# Tuning a minibinder against a bacterial glycosyltransferase

The target is UDP-N-acetylglucosamine-peptide N-acetylglucosaminyltransferase from Pseudomonadota.

Target sequence: MKEMIEARRLVDEAWQRLQHWDSNIAAAQALLEHARASHPHDPQVLTCLGALLCDRALYREAETVLREALARGSLDRHTTFNLAVAVFNTGTRRQALALFGAAAKLQPSAITWGAYFDPHGQ

Starting binder sequence: MTPLEKFVRSLTDPQARALLGKVLFAPDEELARTFASGGVDLDDIRAEYPTPLEVVEALLEIRERKRQ

Predicted structure:
């Protein structure tokens, strides 16, 4: 899907050049929300939105969409990996490690991606 | 400060995410090159942290301290 490919490019650029952060993240979120409006229960769209929300430090919201992706049947490594990143910030290290271990047993989708750990380089 | 701590503290967020993913999913040859680029010997890491999840735990501890 072209929207998710472009959203990924915008997010990757935002982390490489932080002066573009606000504009690139806003554009990426608009693309992902547009994809979600067209495909409201698609686990791949939810997985990418979860990654973006983690990068924005909106970890509770990320947890919600990523658990929905799992409930919709996602077997994508990135769904569980991104949930682990969110849970590291909302829950306990032990809970996050369990999810990272589960993610290690899965295969990634080519069109989804993993969240960044610290969205502001700290 | 350990070589691992020094390396991890020097990373940008994209680099830290890439390292975490490589610890979990990459072949040892690629992981060894990544650690070597930061002055870290993978054999030393494996001796202290025998499993990928133990390495992840160490990385998370370093990152958690940085956030505080």

All structures and outcomes here are computed predictions about the interface, not measurements.

## 1. L53A

Binder L53, in helix 5, rests against target F100 and G101. What does trimming it to alanine do?

Prediction: The mutant ranks lower than the start, which remains the working design. It cannot be placed reliably on the target; alanine probably leaves a nonpolar patch poorly covered.

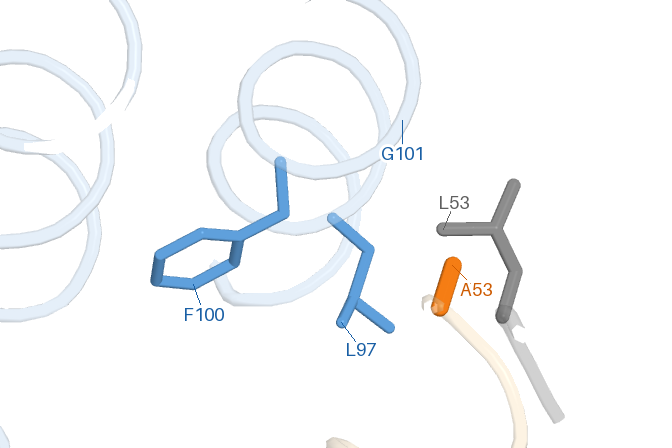
L53A, with the old side chain gray, the new one orange, and target L97, F100 and G101 blue. These views use one predicted model apiece and draw its polar contacts as dashes; the text follows the consensus of the predictions, so the two can differ.

## 2. D13L

Binder D13, in helix 2, has no consistent target contact. How does leucine fare here?

Prediction: The mutation is computed to be unfavorable. The binding arrangement becomes uncertain, and the starting contacts do not explain why.

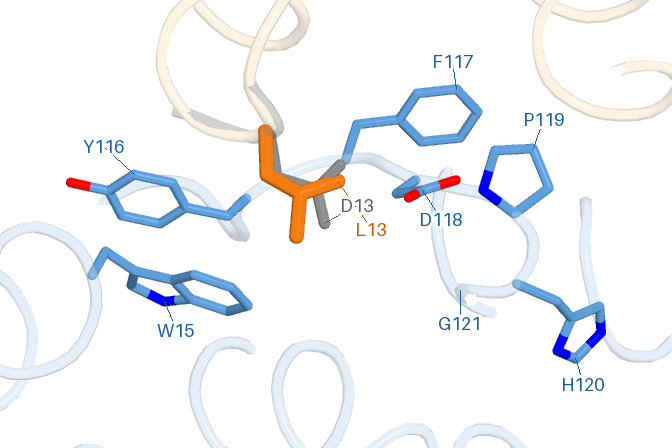
D13L, with target residues including W15, Y116 and F117.

## 3. L24Y

Binder L24, in helix 2, meets target F81 and F100. What happens when tyrosine joins those rings?

Prediction: L24Y is predicted to destabilize the complex. No dependable pose emerges, perhaps because tyrosine is too bulky or polar for the space.

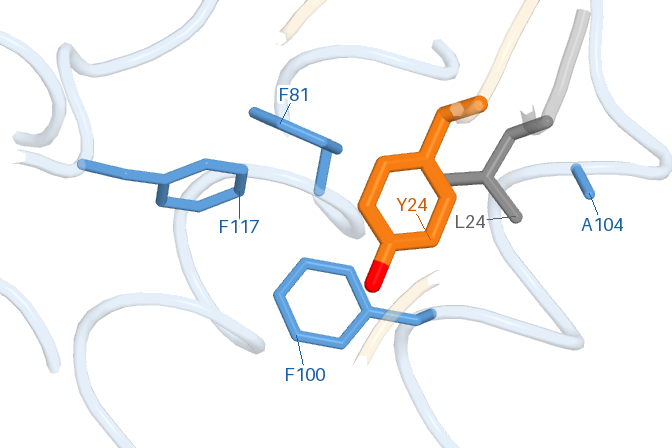
L24Y near target F81, F100, A104 and F117.

## 4. F25S

Next door, binder F25 lies against target R77, F81 and A104. What follows from substituting serine?

Prediction: This mutant comes out behind, with its placement unresolved. A small polar group probably cannot replace the ring's broad contact surface.

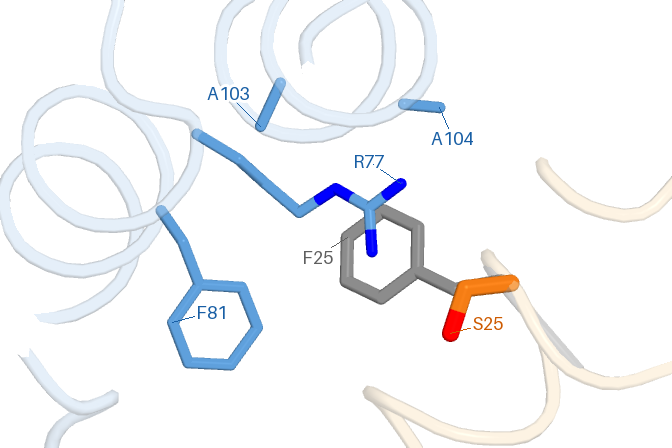
F25S overlaid on the earlier pose, with target R77, F81, A103 and A104.

## 5. L20Q

Binder L20 also touches target F81 and F100. How does glutamine, similar in size, compare?

Prediction: L20Q is predicted to diminish binding, and the start is still the working design. The pose is uncertain, but an amide plausibly suits these hydrophobic rings less than leucine does.

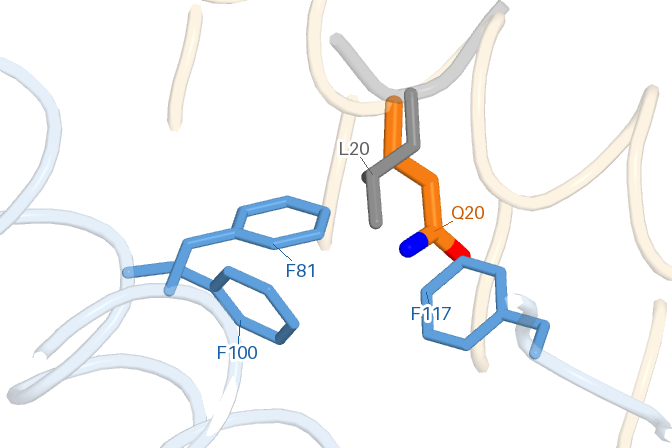
L20Q overlaid on the earlier pose, with target F81, F100 and F117.

## 6. A18Y+E57D+E61D

Binder A18 lacks a regular partner, while in helix 5, E57 touches target L97 and E61 forms a salt bridge with target R93. What do an added ring and two shorter acids do?

Prediction: The mutant ranks far higher and becomes the working design. Y18 meets target Y116, D57 keeps the L97 contact while bridging to R93, and D61 both touches and pairs with R93. Elsewhere, binder R17 gains a hydrogen bond to target Y59, and binder L53 and E64 settle against target L97 and R93, respectively. Aromatic contact and fuller charge pairing may both help, but no single mutation can be credited.

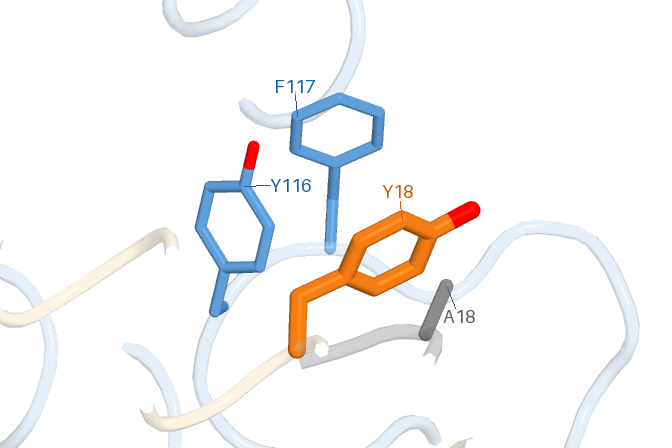
A18Y beside target Y116 and F117.

## 7. R17H+D57E+E64S

Binder R17 pairs with target D55, hydrogen-bonds to Y59 and touches V85. Binder D57 and E64 both bridge to target R93, and touch L97 and F88, respectively. How do histidine, glutamate and serine compare?

Prediction: They come out far behind. H17 touches Y59 and V85 without the salt bridge or hydrogen bond, S64 only grazes F88 and R93, and E57 keeps the same partners. The lost charge pairs are a likely cause, though their effects cannot be separated.

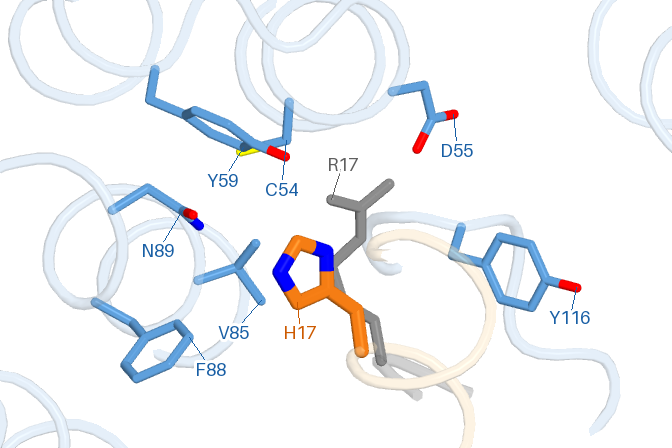
R17H among target residues including D55, Y59 and V85.

## 8. P14V+Y18G+L53F

Binder P14 contacts target W15 and Y116, binder Y18 shares Y116, and binder L53 meets target L97 and G101. What happens with valine, glycine and phenylalanine in their places?

Prediction: The combination is computed to be strongly unfavorable and gives no trustworthy pose. Glycine removes a ring and may loosen helix 2, but either other mutation could also be responsible.

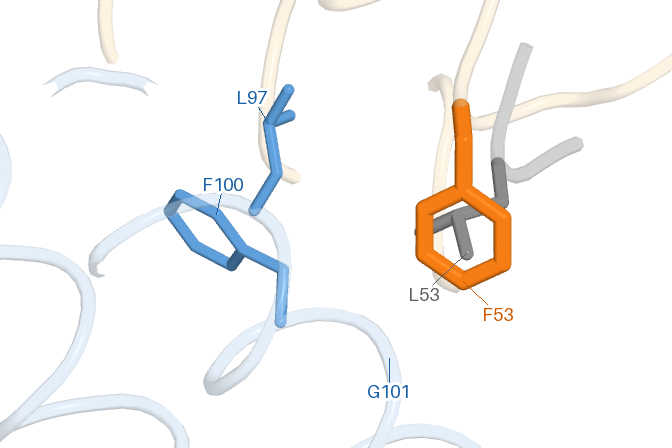
L53F with target L97, F100 and G101.

## 9. L60D

Binder L60, in helix 5, sits among target F88, R93, L97 and F100. How does another acid near R93 fare?

Prediction: L60D is predicted to destabilize the complex greatly. Its geometry is unresolved; burying a charge among mostly nonpolar neighbors probably costs more than the arginine could repay.

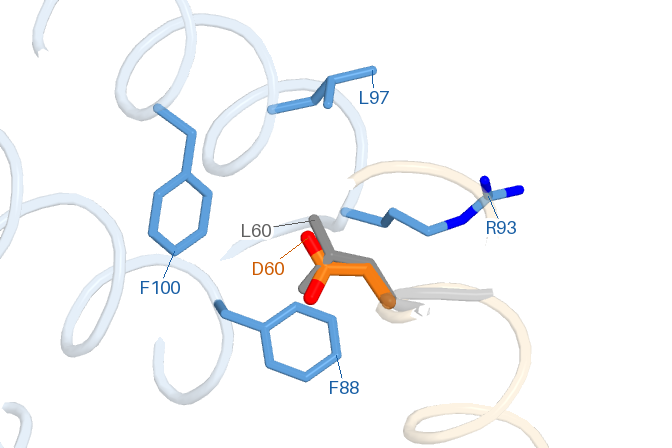
L60D overlaid on the earlier pose, with target F88, R93, L97 and F100.

## 10. R17K

Binder R17 engages target D55, Y59 and V85. What changes if lysine carries the positive charge?

Prediction: R17K is predicted to boost binding greatly and joins the working design. On the target, K17 keeps the D55 salt bridge and V85 contact, touches F81, and hydrogen-bonds to N82 and the A51 backbone instead of Y59. Binder P14 gains target W21 and D55, binder L20 gains target F81, and binder V56 loses target L97. Lysine's compact charged tip seems to fit this polar site better than arginine's broad one or histidine's shorter, mostly neutral side chain.

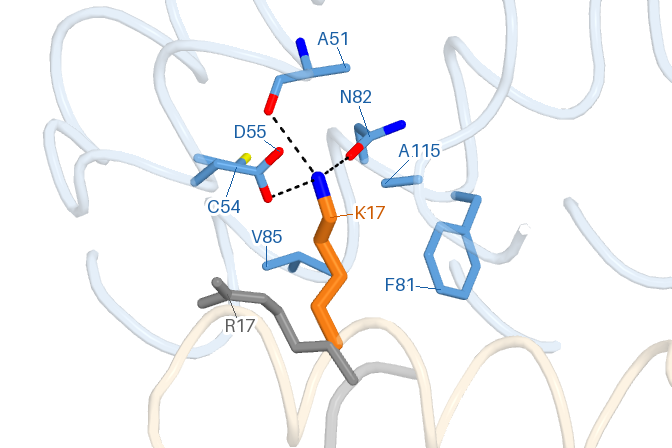
R17K among target residues including A51, D55, F81, N82 and V85.

## 11. Y18F+L20I+D57E

Binder Y18 now touches target Y116 and P119, binder L20 meets target F81, and binder D57 engages target R93 and L97. What do three conservative mutations add up to?

Prediction: The mutant ranks far lower, with no reliable placement. The missing hydroxyl, altered branching or longer acid could each matter; the contacts cannot say which.

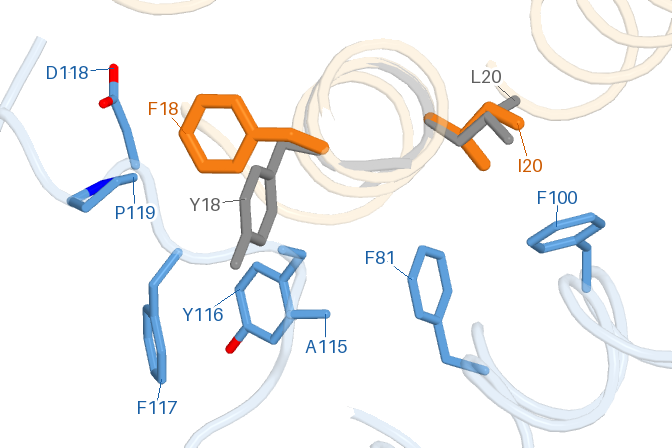
Y18F+L20I overlaid on the earlier pose, with target residues including F81, Y116 and P119.

## 12. L20V+L60Y+R67S

Binder L20 touches target F81, and binder L60 contacts target F88, R93 and F100. Binder R67 leans on F88 and hydrogen-bonds to its backbone. What if position 60 grows while the others shrink?

Prediction: This set falls far behind, and the binder shifts. V20 and S67 have no lasting contacts, Y60 meets target F100 and P119, and binder E64 no longer nestles against R93. Tyrosine may fit poorly in leucine's place, though the two shortened side chains could matter as much.

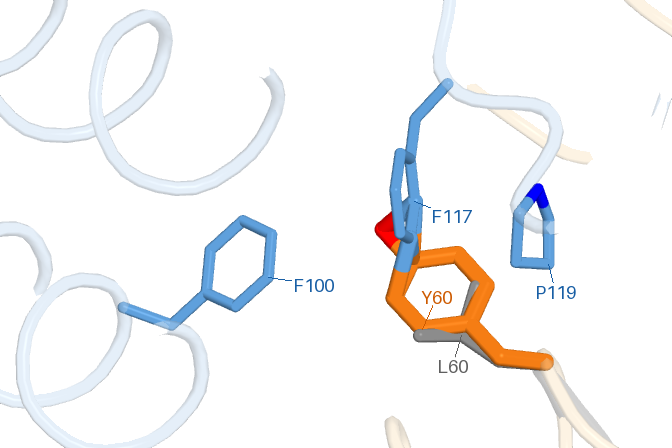
L60Y with target F100, F117 and P119, the old binder overlaid on the new pose.

## 13. G21F+K22I+E64W

Binder G21 grazes target F81 and Y116, and binder K22 brushes target Y116 and D118. Binder E64 touches target F88 and pairs with R93. How do three hydrophobic replacements fare?

Prediction: They are computed to be unfavorable. F21 reaches target H78, F81 and A115, but I22 has no regular partner and W64 keeps only F88. Binder F25 loses F81, and binder R67 loses F88. The added contacts apparently do not offset those lost.

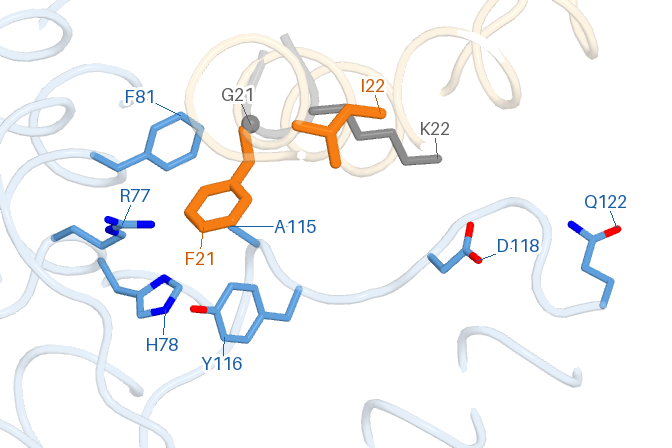
G21F+K22I near target residues including H78, F81, A115 and D118.

## 14. L60Q

Binder L60 lies against target F88, R93 and F100. What does uncharged glutamine do there?

Prediction: L60Q is predicted to diminish binding sharply, leaving the pose in doubt. Together with aspartate and, less directly, tyrosine, it suggests a preference for a nonpolar side chain of leucine's size.

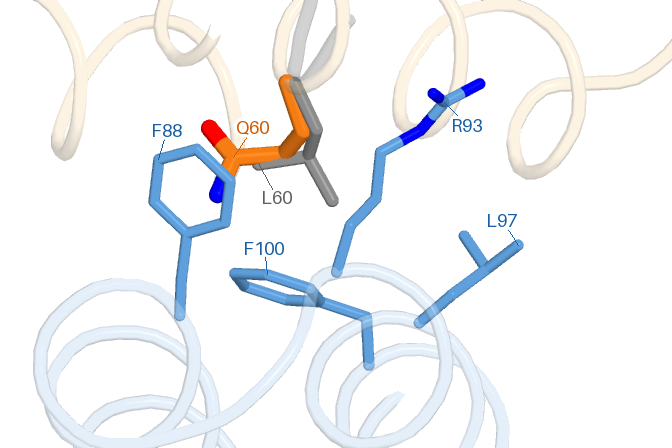
L60Q overlaid on the earlier pose, with target F88, R93, L97 and F100.

## 15. Q15V

Binder Q15, in helix 2, rests on target W15. How does valine compare beside that ring?

Prediction: It ranks far lower, and V15 makes no consistent contact. The binder moves: its V8 reaches target P119 and H120, and its K17 meets W15. Meanwhile, binder D13 loses a hydrogen bond to target Y59, and binder P14 leaves target W15 and W21. Glutamine's reach or greater helix preference may help seat this region.

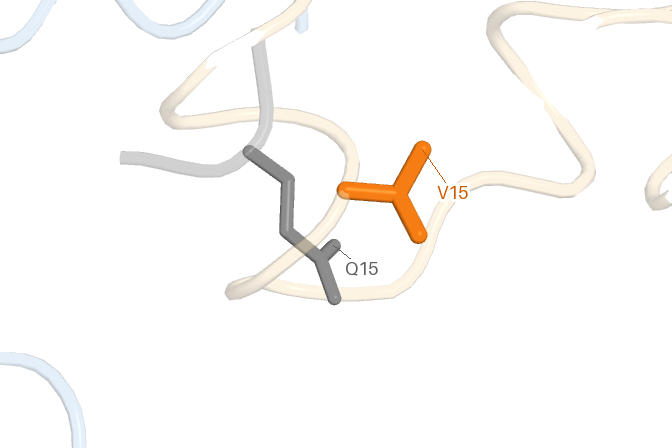
Q15V, with the old binder overlaid on the new pose.

## 16. E64F

Binder E64 contacts target F88 and R93, forming a salt bridge with the latter. What does phenylalanine do here?

Prediction: E64F is computed to be highly unfavorable. The ring touches F88 but loses R93. The missing charge pair is the likely reason, consistent with the mutants containing serine or tryptophan here.

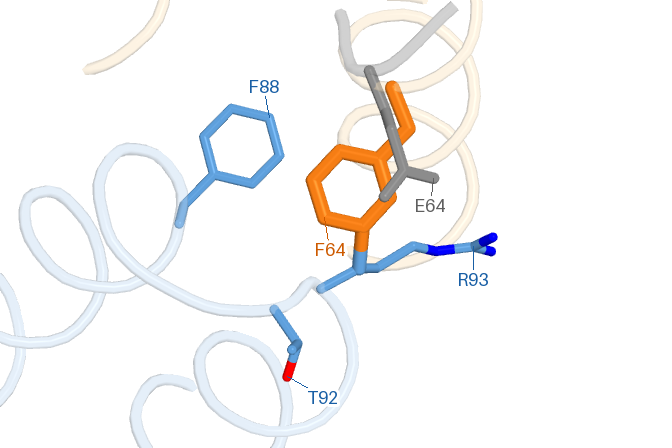
E64F beside target F88, T92 and R93.

## The best design and what the target wants

Mutant 10, carrying R17K+A18Y+E57D+E61D, ranks highest and far above the start, with a confidently predicted interface.

Final sequence: MTPLEKFVRSLTDPQAKYLLGKVLFAPDEELARTFASGGVDLDDIRAEYPTPLEVVDALLDIRERKRQ

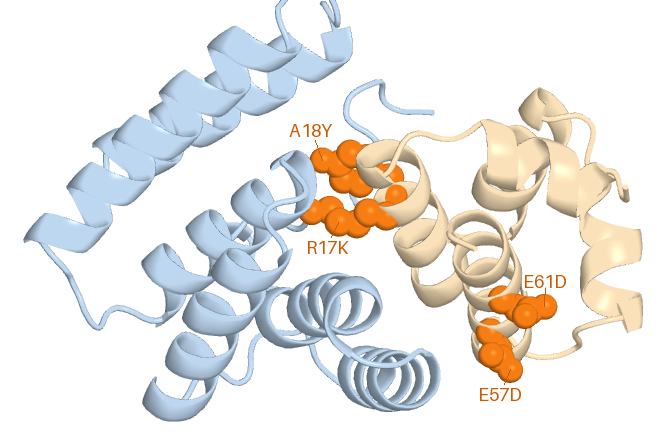
The final complex, with the target pale blue, the binder pale orange and the mutated side chains as orange spheres.

The predictions favor a hydrophobic face built from binder L20, L24 and F25 in helix 2 and L53, V56 and L60 in helix 5, covering target F81, F88, L97 and F100. Around it, they favor lysine at binder position 17 for target D55, N82 and the A51 backbone, and binder P14 and Q15 against target W15. They also favor acids at binder positions 57, 61 and 64 around target R93, and binder Y18 against target Y116 and P119, although Y18, D57 and D61 are supported only as a group.

The predictions argue against shrinking binder F25 or L53, placing polar groups at 20 or 60, and introducing tyrosine at 24, leucine at 13 or valine at 15. They also disfavor trading the salt bridge of binder E64 for an aromatic ring.